# Fitting a helical minibinder to the T5 Orf172 domain protein

This site asks a binder to cover exposed leucine and alanine side chains while accommodating the charged and polar groups around them. The target, bacteriophage T5 Orf172 DNA-binding domain-containing protein, presents that mixed surface on its helices, next to a patch formed by strands and loops. Every structure and outcome described here is computed, and none has been measured.

Target sequence: MTTIGYVYALENKSFPGYIKIGQTAHLSQRLKQFNDTGIPDSRPTLLLFALKITNFKRAERLLHIALADKRDSLSKEYFKASYNQVKSAFDLLLFNDPNAEFVKPNAYNAKVTGIDQPNVIRKIGQRPNRNFHYLSIPIGAKLQFKDDPKIEVTVLDGKNQVLCRCGNLHTLSRAAICCYDYRHNLSGEQSGRDRNGFAWFSYHHILLKDVKPVVNAEL

Starting binder, 66 residues: SKLSKKDQILLRAHQSYLGALIVVYKILTQMIKEDDSKKELRSLRSQRSATANQMRDARREIRKYQ

Structure prediction before any mutation:
Amino acid sequence: MTTIGYVYALENKSFPGYIKIGQTAHLSQRLKQFNDTGIPDSRPTLLLFALKITNFKRAERLLHIALADKRDSLSKEYFKASYNQVKSAFDLLLFNDPNAEFVKPNAYNAKVTGIDQPNVIRKIGQRPNRNFHYLSIPIGAKLQFKDDPKIEVTVLDGKNQVLCRCGNLHTLSRAAICCYDYRHNLSGEQSGRDRNGFAWFSYHHILLKDVKPVVNAEL
Amino acid sequence: SKLSKKDQILLRAHQSYLGALIVVYKILTQMIKEDDSKKELRSLRSQRSATANQMRDARREIRKYQ
Repeated sequence: MTTIGYVYALENKSFPGYIKIGQTAHLSQRLKQFNDTGIPDSRPTLLLFALKITNFKRAERLLHIALADKRDSLSKEYFKASYNQVKSAFDLLLFNDPNAEFVKPNAYNAKVTGIDQPNVIRKIGQRPNRNFHYLSIPIGAKLQFKDDPKIEVTVLDGKNQVLCRCGNLHTLSRAAICCYDYRHNLSGEQSGRDRNGFAWFSYHHILLKDVKPVVNAEL
Repeated sequence: SKLSKKDQILLRAHQSYLGALIVVYKILTQMIKEDDSKKELRSLRSQRSATANQMRDARREIRKYQ
């Protein structure tokens, strides 16, 4: 019988640029252990993200192998790696394990900070079908707004970041709000409702929600 | 720097993406090595090949700024 546990990424602002990657059967207890330092006035160690996953020790080993060249020689479990590098690795693990679940960090971090946590139980990110990387959409690609193809955004990463028409960096969903408001002259209290960015932009005349993923598809 | 602000943003985006792709490629390589049952081998090899193509494209884009 396979064992279910967690693989996680932690940060502490006292050590900028470092991410700790580990595994545990008991995430809340493990996070508490990292924060029982006995050091007065220390900054908390907080969860960036985690996966609830079978074979969580294997998941950690895969992550450590992939990031080995960024591993700090003294600490061994801390990595000089970017958020995006580590997140992409976790997203790949999530994509390749249908039983894996993304864990919302706020619920766990609230226990460390003493702030009451919201009770949110939600399945998040089982399959990364809303991701430029898995849709084979390259960085620099121009995406056209559904209602007005003259309005464009430019892909900046493999997940959801774009350079918007307004000149700001947005998630694709935020860009959908911005482009909609611009197209319809909305502002202030009339501004933007939540919009799924992958339903509001097209690439090569196909709405992103209708593009078949290459990374998780057959050849 | 002689690069425009837009070009600086795009260069950094390509560099960040390449870094993430390299990590993904390494994980896929290890998963392929470990797939004793060979049940996932075709899918894993396809994912790695696609990742490799994206890495080559990212490296090409980065070279445009050098």

The binder's first helix runs from the strand and loop patch, around target Ile139 and Leu156, to the helical face, around target Ala66 and Leu92. Its second helix reaches target Phe95, Asn96 and His133. Each round makes swaps in the parent sequence, meaning the best binder so far, and they carry forward only if the prediction improves.

## The polar rim and the first helix

Round 1 swaps binder Glu34 to Ile and Gln54 to Ser. Glu34, at the end of the first helix, forms salt bridges with target Arg58 and Arg61, while Gln54, on the second, hydrogen bonds to target His133. The pair is predicted to be neutral and is not kept. Ile34 only grazes target Arg58 and Leu62, and Ser54 has no stable partner. The lost polar interactions may be worth little because water competes for them.

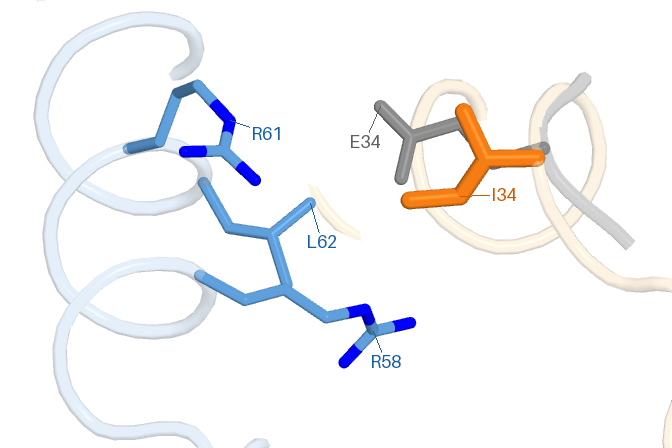
Binder Glu34 to Ile, with the old side chain gray, the new one orange, and target Arg58, Arg61 and Leu62 blue. Here and below, any dashes link polar atoms that lie close in one sampled model; some don't hold up in repeat predictions, and the text doesn't count them.

Round 2 changes Ala13 to Leu and Val24 to Phe in the binder's first helix. Ala13 rests on target Leu156, and Val24 on target Ser88 and Leu92. Together they are predicted to impair binding severely. The binder can no longer be placed reliably, so its new contacts are unknown. Both swaps add bulk to the contact face, and either could hold the helix away from the target.

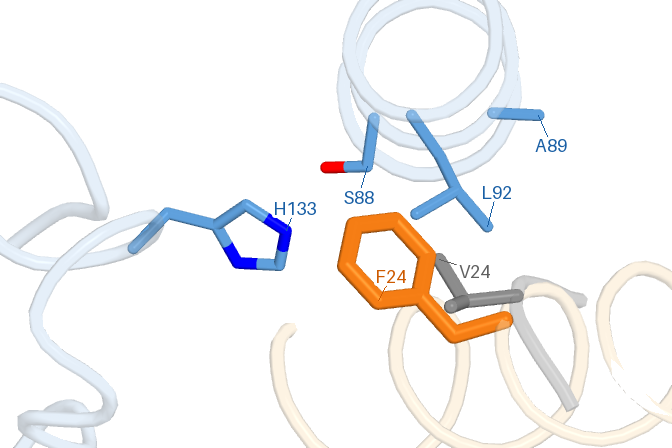
Binder Val24 to Phe, with target Ser88, Ala89, Leu92 and His133.

In round 3, the binder swaps are Ser16 to Leu and Val23 to Ile. Ser16 brushes target Asn84, and Val23 lies against target Leu67 and Gln85. Predicted binding is about the same. Ile23 keeps the valine's partners, as suits a similar branched side chain, while Leu16 only skims target Ser82 and Gln85 and probably buries little extra surface.

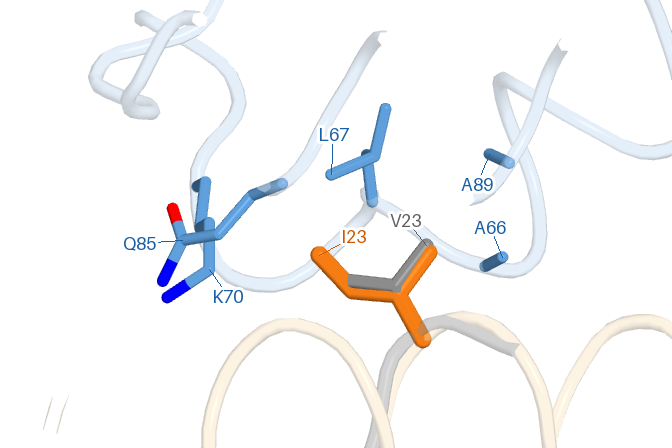
Binder Val23 to Ile, near target Ala66, Leu67, Gln85 and Ala89.

Round 4 takes binder Ala20 to Ser and Lys26 to Met. Ala20 lightly touches target Asn84, Gln85 and Ser88; Lys26 lies on target Ala66 and pairs with Asp69. The predicted effect is neutral. Ser20 settles against target Gln85, which binder Val23 now misses, and Met26 keeps the Ala66 contact without the salt bridge. That charge pair seems dispensable, although the swaps could be offsetting each other.

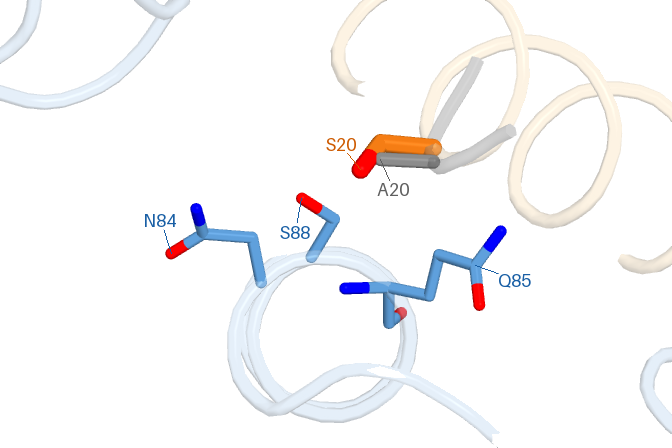
Binder Ala20 to Ser, beside target Asn84, Gln85 and Ser88.

Round 5 combines binder Ala13 to Leu with His14 to Asn. The original residues contact target Leu156 and Ile139, respectively. Binding is predicted to change little, so the starting design remains the parent sequence. Leu13 just reaches target Gly140 and Thr154, and Asn14 makes no lasting contact. Since Leu13 is tolerated here, Phe24 becomes the likelier cause of the loss in round 2.

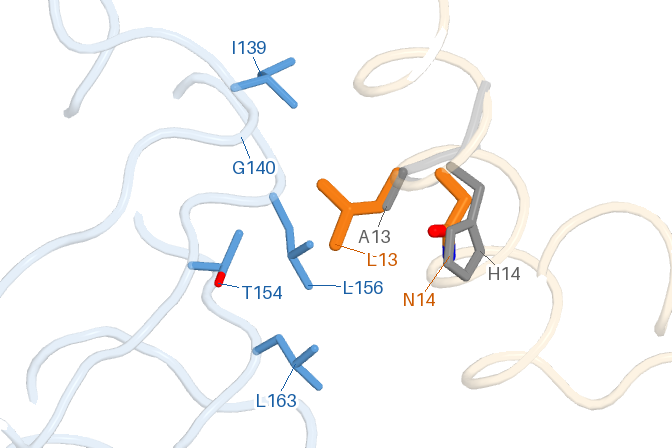
Binder Ala13 to Leu and His14 to Asn, with target Ile139, Gly140, Thr154 and Leu156.

## The second helix

Round 6 swaps binder Gly19 to Ser and Gln47 to Glu. Gly19, on the first helix, scarcely meets target Gln85; Gln47, on the second, leans on target Phe95 and hydrogen bonds to Asn96. The combination is predicted to be strongly deleterious. No dependable bound arrangement emerges, so contacts cannot explain the loss. Glutamate adds a charge and removes glutamine's hydrogen bond donor, which could matter here, but Ser19 may also be responsible.

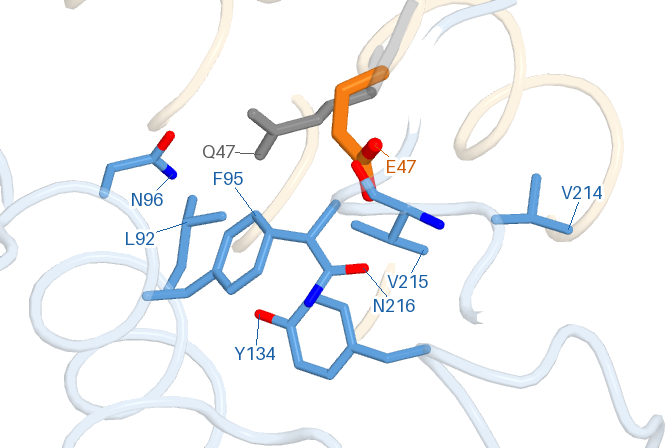
Binder Gln47 to Glu, overlaid on the parent sequence's pose, with target Leu92, Phe95 and Asn96.

Round 7 changes binder Leu44 to Val and Gln54 to Phe. Leu44 grazes target Asn96, and Gln54 has its hydrogen bond to target His133. These swaps are predicted to be neutral. Val44 stays in marginal contact, while Phe54 lies against target His133 and Val215. With both serine and phenylalanine tolerated, position 54 appears to make few chemical demands.

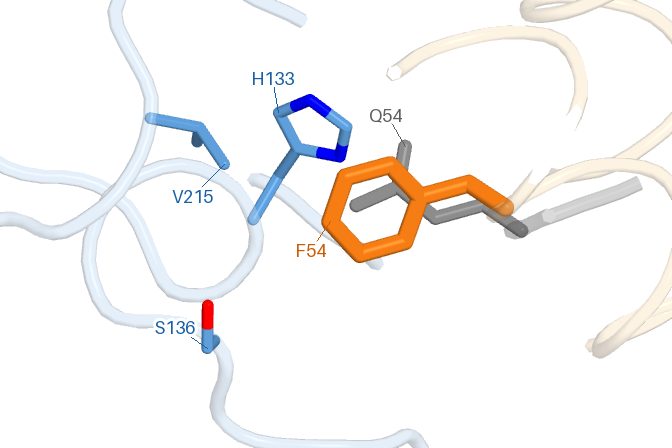
Binder Gln54 to Phe, with target His133, Ser136 and Val215.

## The strand and loop patch

Round 8 takes binder Ala13 to Val and Tyr17 to Arg. Ala13 touches target Leu156, while Tyr17 hydrogen bonds to target His133 and rests on Ile139 and Gly158. The pair is predicted to improve binding, and this variant becomes the parent sequence. Val13 contacts both Ile139 and Leu156 on the target, whereas Arg17 only brushes Ile139. Valine may fit this hydrophobic spot more snugly, or removing the tyrosine may let the helix settle; neither swap is tested alone.

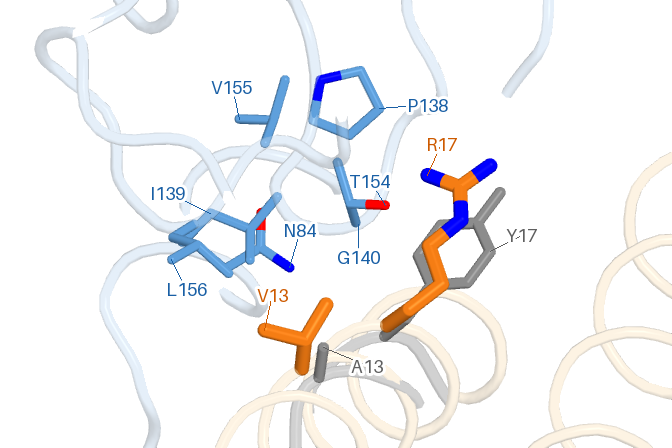
Binder Ala13 to Val and Tyr17 to Arg, with target Asn84, Ile139, Gly140 and Leu156.

In round 9, the binder swaps are Arg17 to Phe and Glu34 to Asp. Arg17 has its glancing contact with target Ile139, and Glu34 pairs with target Arg58 and Arg61. Predicted binding holds level. Phe17 spreads over target Pro138, Ile139, Gly140 and Ala141, while Asp34 keeps only the Arg61 bridge. Binder Lys6 gains a hydrogen bond to the backbone of target Gly167 but leaves Leu163, and binder Ile9 leaves target Leu156. The gains and losses plausibly cancel.

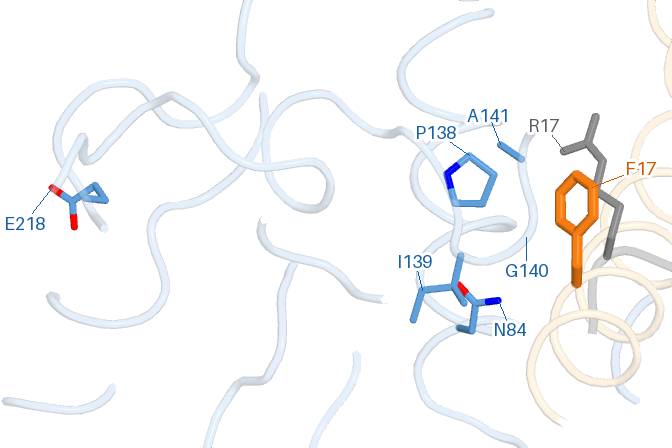
Binder Arg17 to Phe, beside target Pro138, Ile139, Gly140 and Ala141.

Round 10 swaps binder Arg17 to Glu and Lys26 to Arg. Arg17 skims target Ile139, and Lys26 engages target Ala66 and Asp69. The result is predicted to be neutral. Glu17 has no steady partner, while Arg26 keeps the lysine's interactions and adds a hydrogen bond to the backbone of target Ala66. Tolerance of the charge reversal suggests that positive charge at position 17 does not explain round 8.

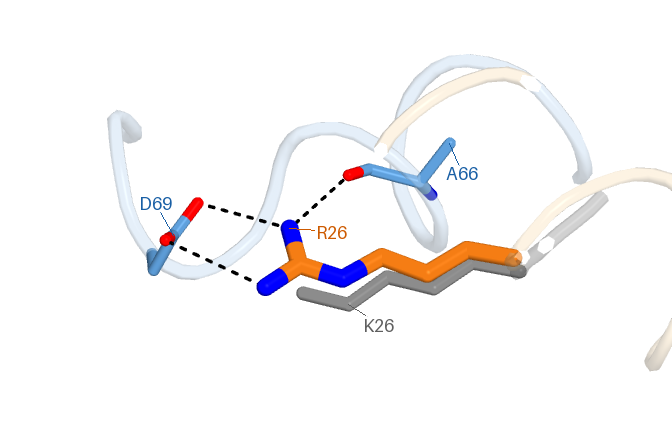
Binder Lys26 to Arg, with target Ala66 and Asp69.

Round 11 changes binder Val13 to Ala and Gly19 to Ala. Val13 sits on target Ile139 and Leu156, and Gly19 is just within reach of target Gln85. Little change in binding is predicted, and neither swap is kept. Ala13 retains the valine's partners, and Ala19 rests on target Gln85. Binder His14 and Arg17 close onto target Ile139, while binder Leu10 loses target Leu163. The swaps may each matter little, or they may have opposing effects.

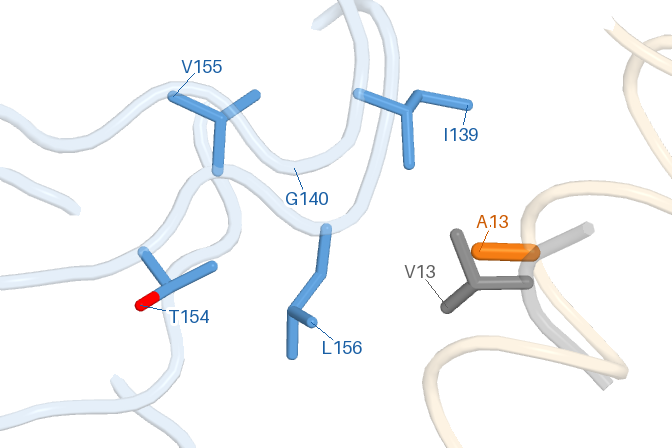
Binder Val13 to Ala, near target Ile139, Thr154 and Leu156.

Round 12 takes Lys6 to Met and Leu10 to Tyr, near the binder's amino terminus. Both old residues touch target Leu163, and Lys6 also meets target Gly167. The pair is predicted to be neutral. Met6 extends its contacts to target Asn168 and Leu169, Tyr10 stays on Leu163, and binder Val23 loses target Gln85. This end of the helix may be too exposed for broader contact to add much.

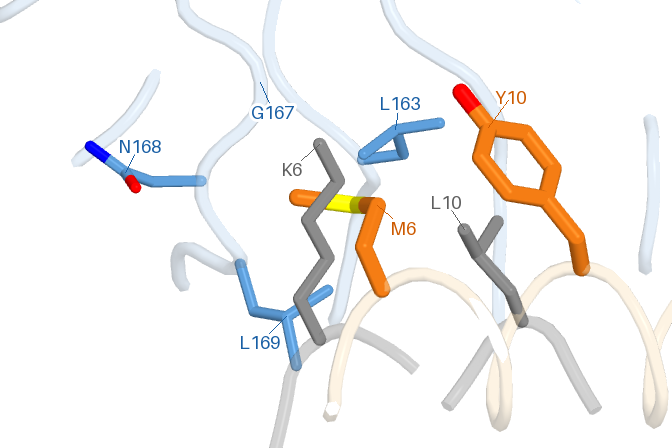
Binder Lys6 to Met and Leu10 to Tyr, with target Leu163, Gly167, Asn168 and Leu169.

## The target's helical face

Round 13 swaps binder Val23 to Met and Val24 to Lys. Val23 contacts target Leu67 and Gln85, and Val24 contacts target Ser88 and Leu92. This is predicted to impair binding greatly. Met23 adds target Ala66 to the old contacts, while Lys24 keeps Leu92 but loses Ser88. A long, charged side chain against leucine is the likelier problem, consistent with the suspected need for a compact residue in round 2, though Met23 could contribute.

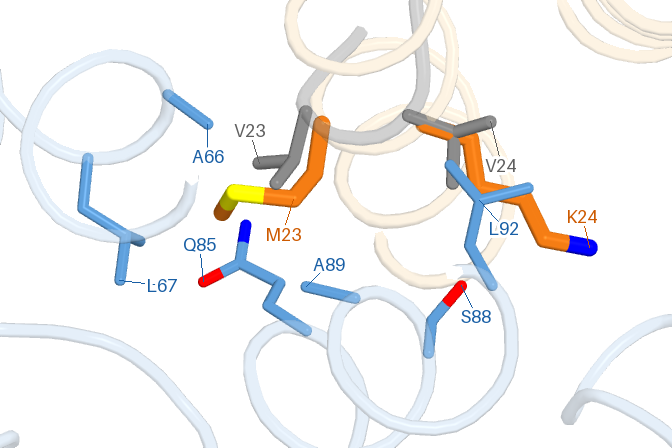
Binder Val23 to Met and Val24 to Lys, with target Ala66, Leu67, Gln85, Ser88 and Leu92.

In round 14, the binder swaps are Ile9 to Val and Ile27 to Phe. Ile9 lies on target Leu156 and Leu169, and Ile27 sits among target Ala66, Ala89 and Leu92. The predicted effect is strongly deleterious. Val9 keeps only Leu156, whereas Phe27 additionally reaches target Leu62, Leu63 and Leu93. Binder Met31 gains target Asn96, and binder Lys6 loses target Leu163. Touching more residues need not mean fitting better: the ring may crowd the target's helices, although the shorter Val9 could share the blame.

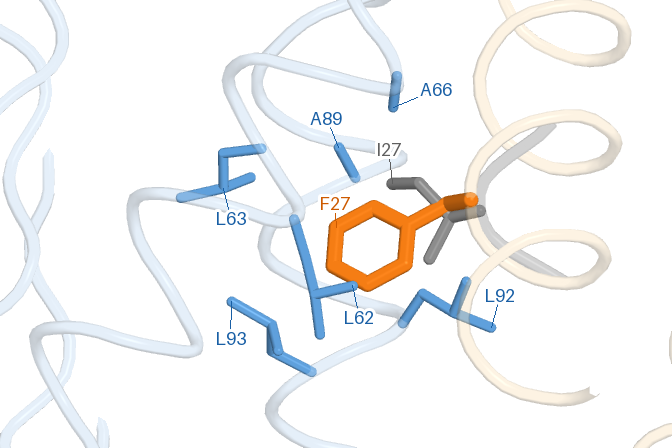
Binder Ile27 to Phe, among target Leu62, Leu63, Ala66, Ala89, Leu92 and Leu93.

Round 15 changes binder Gly19 to Ala and Asp35 to Ser. Gly19 grazes target Gln85, and Asp35, in the binder's loop, has no stable target contact. The pair is predicted to be beneficial, and both swaps enter the parent sequence. Ala19 rests on target Gln85, Ser35 remains free, and binder Lys6 loses target Leu163. Alanine may steady the helix and fill a small gap. However, it brings no net gain in round 11, so either losing Val13 masks it there or Ser35 helps here in a way the contacts do not show.

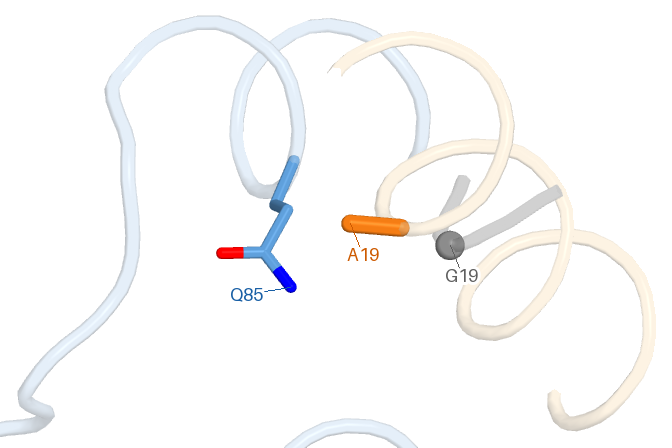
Binder Gly19 to Ala, beside target Gln85.

Round 16 takes binder Lys26 to Arg and Ile27 to Arg. Lys26 touches target Ala66 and pairs with Asp69, while Ile27 nestles against target Ala66, Ala89 and Leu92. The swaps are predicted to impair binding sharply and are dropped. The binder's position becomes too uncertain to assign contacts. Because Arg26 is tolerated in round 10, the likely cause is Arg27, which brings bulk and charge to a nonpolar hollow.

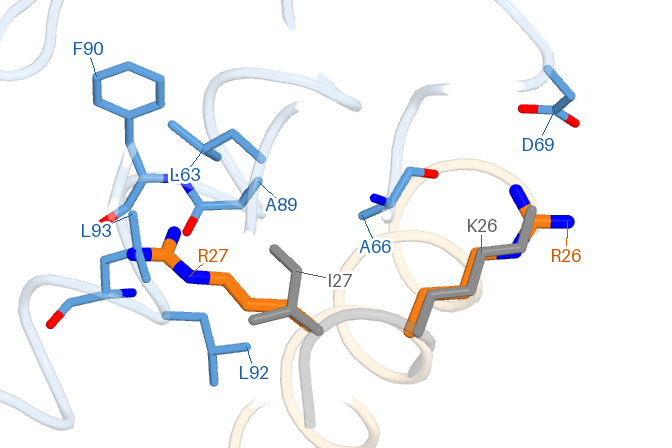
Binder Lys26 to Arg and Ile27 to Arg, overlaid on the parent sequence's pose, with target Ala66, Asp69, Ala89 and Leu92.

## The whole interface

The best design comes from round 15 and carries Ala13 to Val, Tyr17 to Arg, Gly19 to Ala and Asp35 to Ser. Its interface is modelled with confidence, and it is predicted to bind far better than the starting design.

Final binder: SKLSKKDQILLRVHQSRLAALIVVYKILTQMIKESDSKKELRSLRSQRSATANQMRDARREIRKYQ

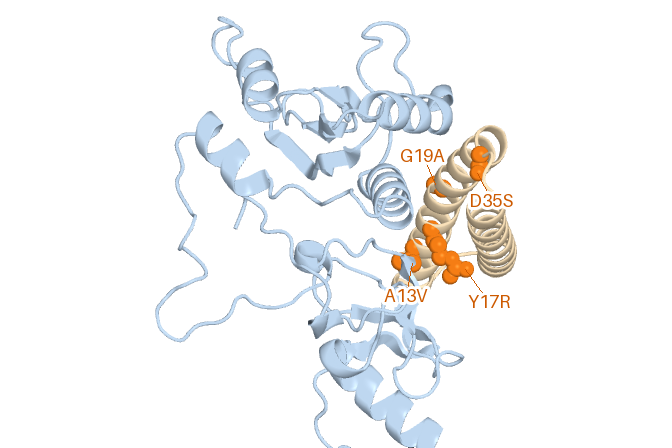
The final complex, with the target pale blue, the binder pale orange, and side chains that differ from the start as orange spheres.

The predictions favor compact hydrophobic side chains at the center of the interface: binder Val24 on target Ser88 and Leu92, and binder Ile27 among target Ala66, Ala89 and Leu92. Binder Val23, where isoleucine also fits, flanks them along with the untested Leu28, Gln30 and Met31. The favored design also places Val13 against target Ile139 and Leu156, Ala19 against target Gln85, and the neutral amide of Gln47 beside target Phe95 and Asn96. Binder positions 6, 10, 17, 26, 34 and 54 accept varied chemistry, and added contacts among them bring no clear predicted gain.

Because the swaps come in pairs, preferences at single positions remain inferences. Within that limit, the predictions favor avoiding aromatic or long, positively charged residues at binder positions 24 and 27, avoiding Ser19 together with Glu47, and keeping the first helix's main contacts modest in size and nonpolar.